Student: The target is an anti-sigma factor antagonist from a Phycisphaerales bacterium, possibly just one domain: MLISSRPPPRAKEGCAMDGSATTFNARVRDGVHVIELVRADVLDPKYIIEFQAELLARIEGAPGAVFVIDFDSVRFLSSTALGALVEAHKACTKGGGTLCVAGASKEIVQALKLIRLHKLVRMYDTVDEAVAKRGV

The starting minibinder is: SKSRKEAQIRFLKSQAKILQEIYEDNKDKLDEETQEKFLRVLAYVEDVIKNRSDEEEIKKAIHELDKIYFRIIFELFKKNQ

Structure prediction before any mutation:
């Protein structure tokens, strides 16, 4: 119901996004690009265009790559977030890569199934599982 | 900028398409008032896309789609309790 506000997950010192104003942190783990959202409201209409633009740029810069979006902090899935996910999926597919989601709550999984996104984007219980299976 | 506006329009198209699919799959479960409101919002959004309206209007369209989305989801989840 209410979007819970938490401090962003702690990023390790020296991660690639130091000093930049970004909507997510990106890390490469075993060749898989893990996208960590910096705050729950980054998926609000206010920030979603910037999030989408930044995410698409990274996807287009890494053709063929596997991308995992970590939904651990996501409490609500707005229609704006769904639009961004569909565009990311299309961009990954166009480049020969894959987009998947990990760590989504039961409620978020239900919402994704309601819109049939689960048929486009594979979902994993954890980021570790998604990385191990390389989005397959 | 022109590149940003193109990205905004692409985003709005995808958002509208997703909501239209949700609506079509579930419209028989929605009350008539919600159905009418969705169709009005969709018509507005289609005009914004067709006319390549300015960034303020695009942002408003995104917001209106998000508002009707939450109303639809709320009705669907409420009926499933």
């Amino acid at each position: 119901m209410l979007i819970s506000s938490r401090p962003p997950p702690r990023a390790k010192e020296g991660c690639a996004m130091d000093g930049s104003a970004t909507t997510f942190n990106a890390r490469v783990r075993d060749g898989v690009h893990v996208i960590e959202l910096v705050r729950a409201d980054v998926l609000d209409p206010k920030y979603i265009i910037e999030f989408q633009a930044e995410l698409l740029a990274r996807i287009e810069g890494a053709p063929g790559a596997v991308f995992v979006i970590d939904f651990d902090s996501v409490r609500f899935l707005s229609s704006t977030a769904l639009g961004a996910l569909v565009e990311a999926h299309k961009a990954c597919t166009k480049g020969g890569g894959t987009l998947c989601v990990a760590g989504a709550s039961k409620e978020i999984v239900q919402a994704l199934k309601l819109i049939r996104l689960h048929k486009l984007v594979r979902m994993y219980d954890t980021v570790d599982e998604a990385v191990a299976k390389r989005g397959v | 900028s022109k590149s940003r506006k193109e990205a905004q329009i692409r985003f709005l198209k995808s958002q509208a398409k997703i909501l239209q699919e949700i609506y079509e799959d579930n419209k028989d479960k929605l009350d008539e008032e919600t159905q009418e409101k969705f169709l009005r919002v969709l018509a507005y959004v289609e005009d914004v896309i067709k006319n390549r309206s300015d960034e303020e209007e695009i942002k408003k369209a995104i917001h209106e789609l998000d508002k009707i989305y939450f109303r639809i989801i709320f009705e669907l989840f409420k009926k499933n309790q």

How does it sit?

Tutor: Every structure here is predicted, and every effect on binding is a computed judgment of the interface, with nothing measured. In the binder's first helix, F11 rests against target I48, I49, Q52 and T80, I18 against target L82 and V86, and D25 forms a salt bridge with target R116. In its third helix, D66 hydrogen-bonds to target S79, as does Q15 from the first. Binder Y69 and F70 lie beside target S78, while binder L76 and F77 reach target L114.

Student: What happens with the binder mutations I22V, D25N and D66Q?

Tutor: The mutant ranks lower, and the start remains the working design. No reliable placement emerges, so the new contacts are unknown. Valine shortens the side chain that meets target I115, and the amides remove the charges facing target R116 and S79. Any of these could matter.

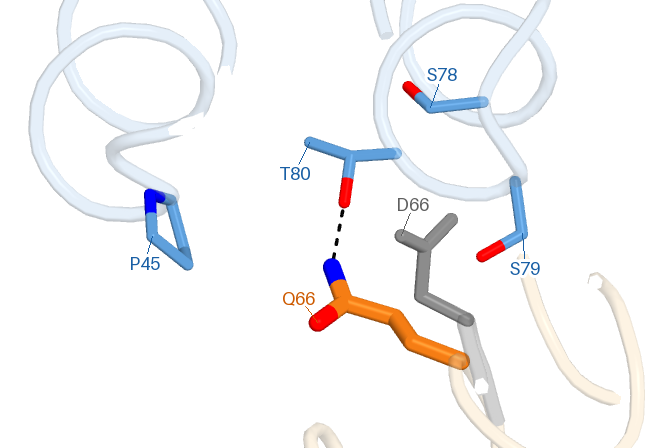
Binder D66Q near target P45, S78, S79 and T80, with the old side chain gray, the new one orange and target residues blue. In every panel, a dashed line is a polar contact in that particular model; only those that persist from model to model count as bonds in the text.

Student: And D25E, F70Y and L76S?

Tutor: This ranks lower too, with an uncertain binding position. Glutamate keeps the charge but lengthens its reach, tyrosine adds a hydroxyl near target F76 and S78, and serine gives up a nonpolar contact with target L114. Their effects cannot be separated.

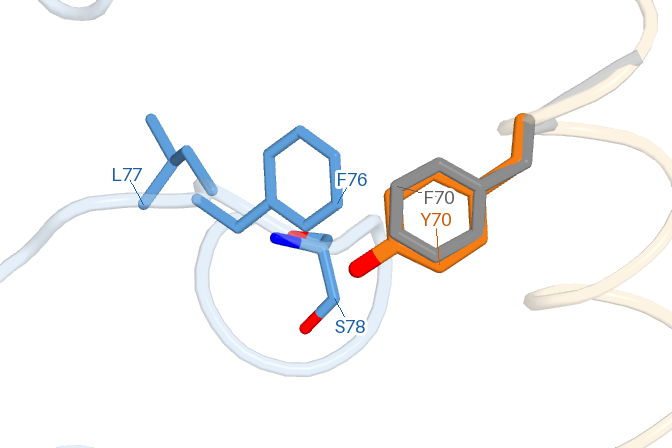
Binder F70Y beside target F76, L77 and S78, with the mutant laid onto the earlier design's pose.

Student: What about R10E, L65M and F77L?

Tutor: It ranks lower, and the prediction cannot settle on an arrangement. Binder R10 has no consistent partner and L65 only grazes target S79. Losing the ring against target L114 might hurt, but so might the charge reversal.

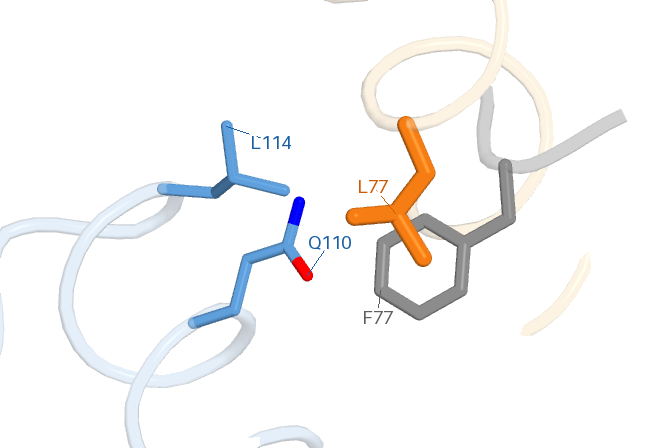
Binder F77L with target Q110 and L114.

Student: How do R10K, I18M and D25M fare?

Tutor: They rank lower, without a dependable docking. Methionine cannot keep the salt bridge to target R116, and at binder position 18 it puts a flexible chain against target L82 and V86. Neither is established as the cause.

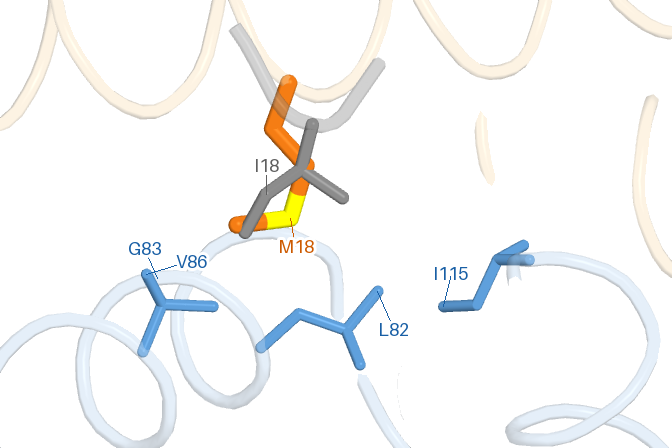
Binder I18M among target L82, G83, V86 and I115.

Student: And A7M, F11K and D25S?

Tutor: The mutant ranks lower and its placement is unresolved, so the start still stands. Lysine brings charge toward the nonpolar target I48 and I49, which may be costly. Serine also forfeits the salt bridge, though D25 never changes alone in these mutants.

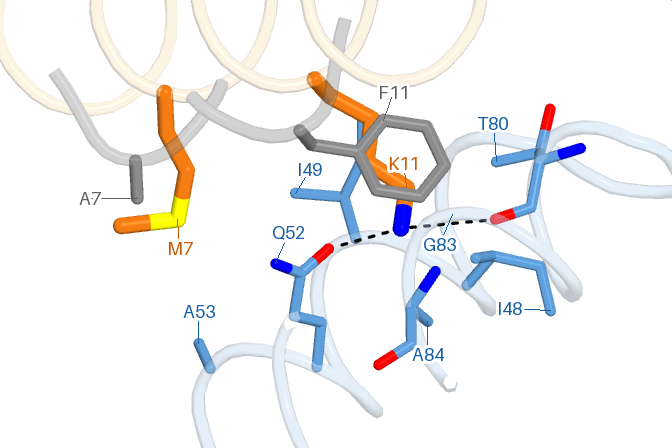
Binder F11K and A7M near target I48, I49, Q52, A53, T80, G83 and A84.

Student: What do A7I, R10K and K59Y do?

Tutor: This mutant ranks far higher and becomes the working design. None of the old residues holds a steady contact. Now binder Y59 lies against target P45, K46 and I49, I7 brushes target I49, and K10 stays free. Binder Q15 gains target T80, while Q8 and S14 lose their contacts with target I49 and E87. A ring suits proline and isoleucine surfaces, making Y59 a plausible contributor, though it is not isolated.

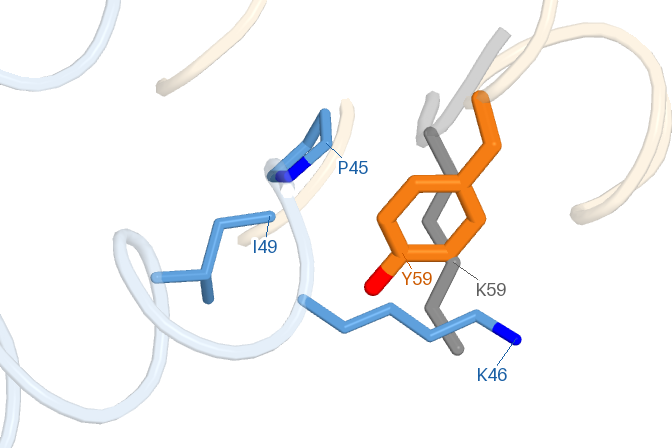
Binder K59Y with target P45, K46 and I49.

Student: What about L76W alone?

Tutor: It ranks far lower and is dropped. Tryptophan still meets target L114, as leucine does, but binder F77 loses its contact there. The bulky ring may displace its neighbor.

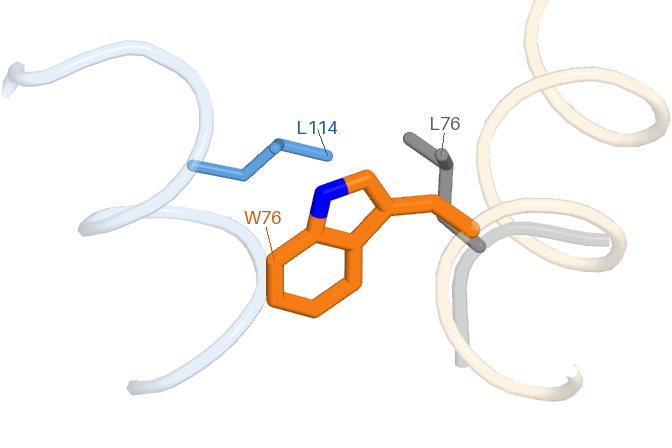
Binder L76W beside target L114.

Student: And L19I, I62V and F70Q?

Tutor: They rank lower. Binder I19 and V62 retain target S79 and P45 respectively, but Q70 only skims target L77 and S78, where phenylalanine sits snugly. Binder S14 regains target E87, yet Q15, I73 and F77 lose target T80, L114 and Q110 respectively. Looser packing overall may be responsible.

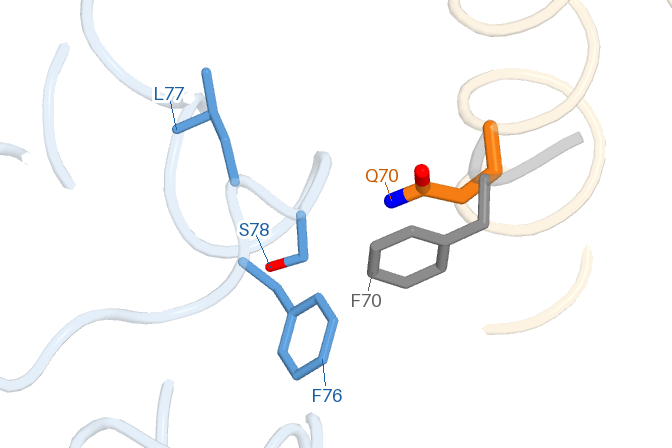
Binder F70Q with target F76, L77 and S78.

Student: How about Y59V, D66E and F77Q?

Tutor: That combination ranks lower. Valine gives up the tyrosine's hold on target P45, K46 and I49, and glutamine only lightly meets target E107, Q110 and L114. Binder E66 preserves the hydrogen bonds to target S79 and adds contact with target S78, so the lost rings seem the likelier cause.

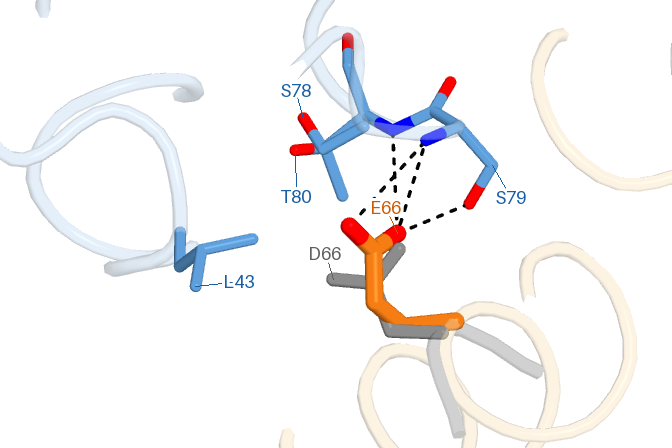
Binder D66E near target L43, S78, S79 and T80.

Student: And L19F, D66S and L76M?

Tutor: The mutant ranks far lower, with no trustworthy placement. Serine removes the carboxylate that bonds to target S79, phenylalanine adds bulk beside that same residue, and methionine alters the side chain facing target L114. Disruption around target S79 is one possible explanation.

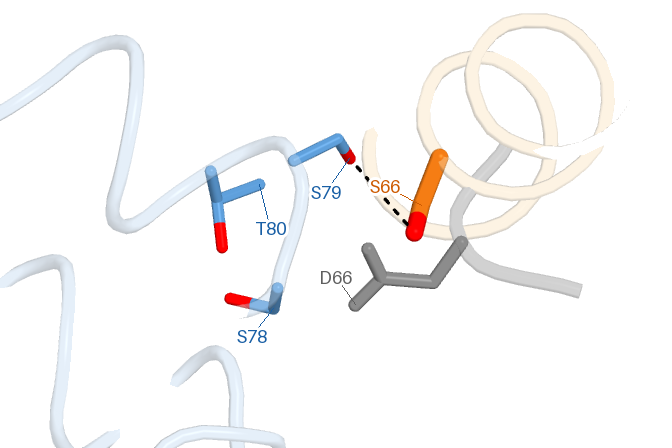
Binder D66S with target S78, S79 and T80.

Student: What comes of F11V and E64L?

Tutor: The pair ranks higher and is carried into the working design. Valine keeps target I49 but gives up the ring's contacts with target I48, Q52 and T80. Binder position 64 has no steady partner before or after. Binder S14 and Q15 gain hydrogen bonds to target E87 and T80, and I18 gains target L82, though I73 loses target L114. A smaller side chain may let the helix settle better, but E64L could also contribute.

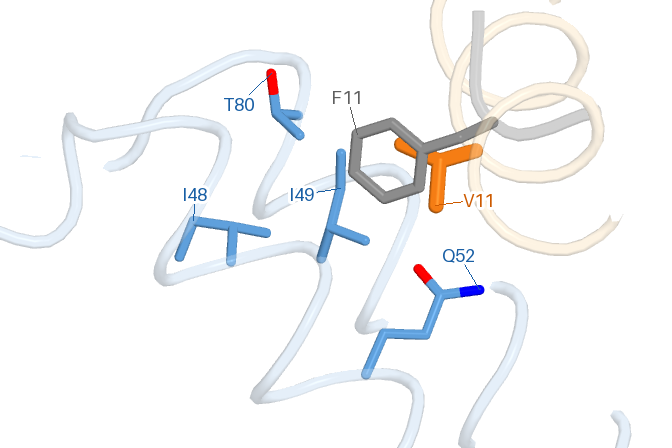
Binder F11V with target I48, I49, Q52 and T80.

Student: And I62M?

Tutor: It ranks far higher, giving a new working design. Methionine keeps the isoleucine's contacts with target P45 and T80 and also reaches target I49. Binder I7 now nestles against target I49, Q52 and A53, while binder L76 leaves target L114. This mutation stands alone, so the credit is its own. Its longer, flexible chain probably fills the space better.

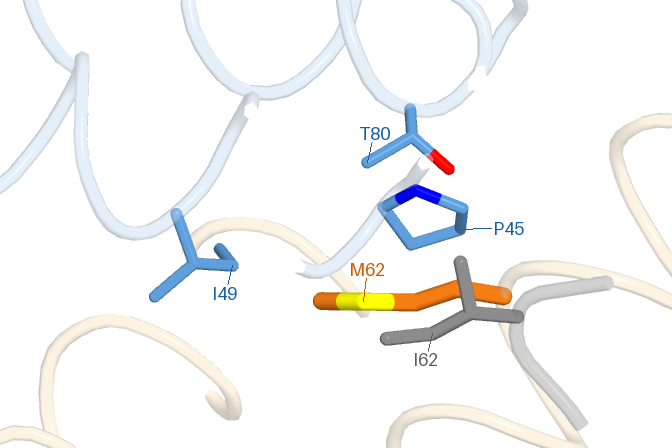
Binder I62M between target P45, I49 and T80.

Student: What does I18G do?

Tutor: It ranks about the same and is not adopted. Isoleucine leans on target L82 and I115, whereas glycine only grazes target I115. Glycine also tends to destabilize helices, so the contacts do not explain the tie. This side chain appears dispensable here.

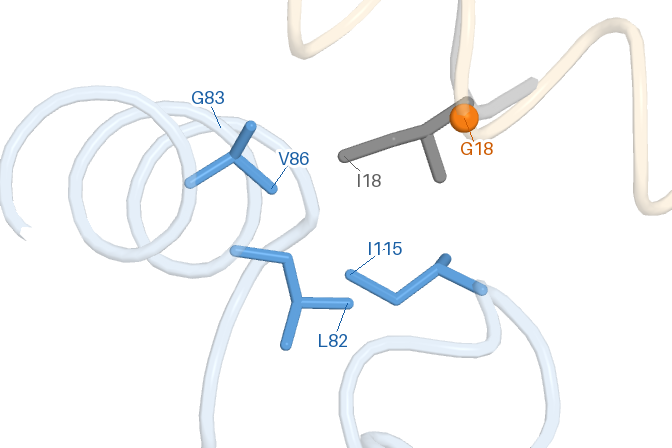
Binder I18G near target L82, G83, V86 and I115.

Student: How do Q15N and M62Y fare?

Tutor: Together they rank far lower. The shorter asparagine still bonds to target S79 but loses target T80. Tyrosine meets the same target residues as methionine, though binder I7 loses target I49 and I18 loses target I115. New contacts, including a salt bridge from binder R4 to target E50, do not compensate. Either the shortened reach or the rigid ring could spoil the fit.

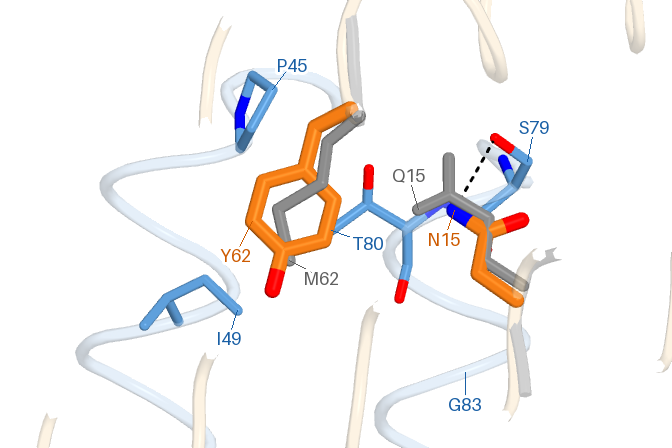
Binder Q15N and M62Y with target P45, I49, S79, T80 and G83.

Student: And Q8Y, Y59E and Y69Q?

Tutor: This mutant ranks far lower. Binder Y8 keeps target I49, but E59 loses it and only brushes target P45 and K46. Binder Q69 gains a hydrogen bond to the backbone of target S79 while giving up target S78 and L82. The salt bridge from binder R4 to target E50 appears here too, suggesting that added polar bonds cannot replace the rings' coverage.

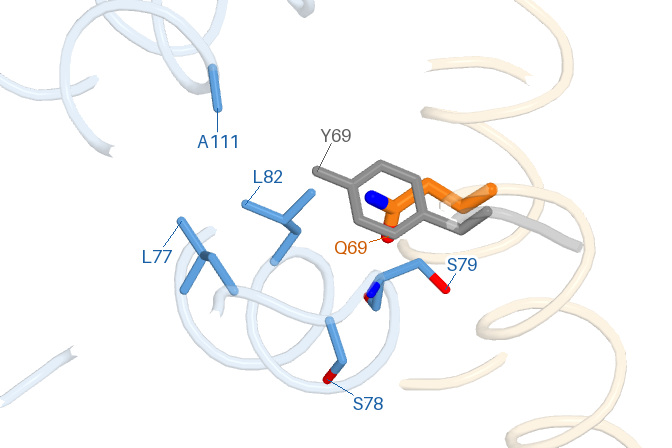
Binder Y69Q with target L77, S78, S79, L82 and A111.

Student: What about R4Y, I7Y and F70Y?

Tutor: They rank lower. Binder position 4 trades target I49 for A53. Binder Y7 keeps target A53 and L56 but loses I49 and Q52, and binder Y70 keeps target S78 but loses L43. Uncovering target I49 may be part of the cost.

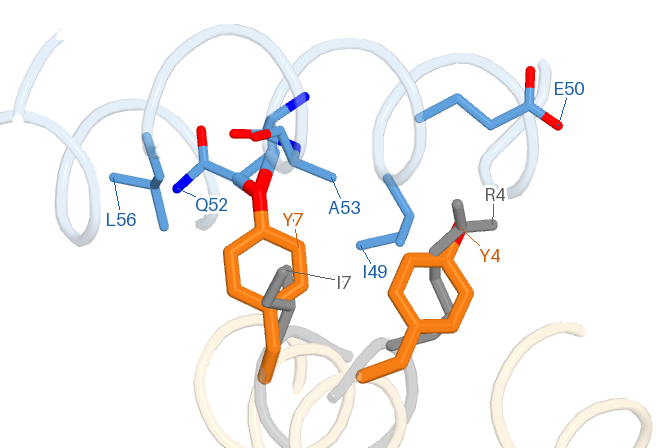
Binder I7Y and R4Y near target I49, E50, Q52, A53 and L56.

Student: And Y23F?

Tutor: It ranks level with the working design and is left out. Neither ring has a steady target contact, so removing the hydroxyl plausibly matters little.

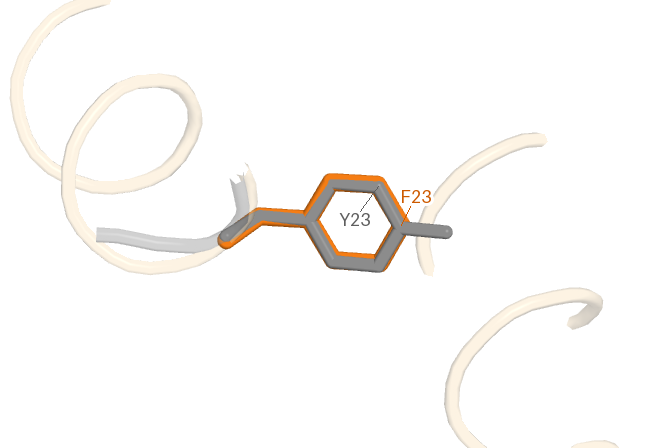
Binder Y23F, with no target residue close enough to be drawn.

Student: Which design is best overall?

Tutor: The one carrying A7I, R10K, F11V, K59Y, I62M and E64L. It ranks far higher than the start, with a confidently predicted interface: SKSRKEIQIKVLKSQAKILQEIYEDNKDKLDEETQEKFLRVLAYVEDVIKNRSDEEEIYKAMHLLDKIYFRIIFELFKKNQ

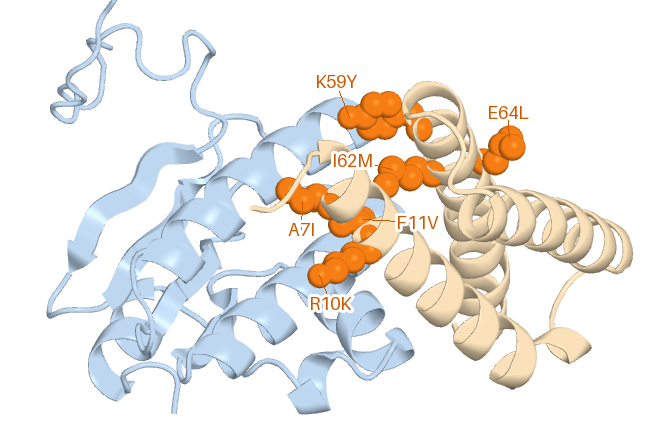
The final complex, with the target pale blue, the binder pale orange and side chains that differ from the start as orange spheres.

Student: So what does this target want from a binder?

Tutor: The predictions favor close nonpolar coverage around target P45 and I49, from flexible methionine at binder position 62, an aromatic ring at 59 and compact branched residues at 7 and 11. They also favor hydrogen bonds to target S79 and T80 from binder Q15 and D66, flanked by binder Y69 against target L82 and F70 against target L43. Binder S14 adds a bond to target E87, while binder positions 18 and 23 tolerate G and F respectively.

The clearest thing to avoid is tryptophan at binder position 76. Mutants that replace the rings at 59, 69 or 70, shorten Q15, put tyrosine at 7 or 62, or remove the charge at 66 also rank lower, but those mutations come in groups, so each warning is tentative.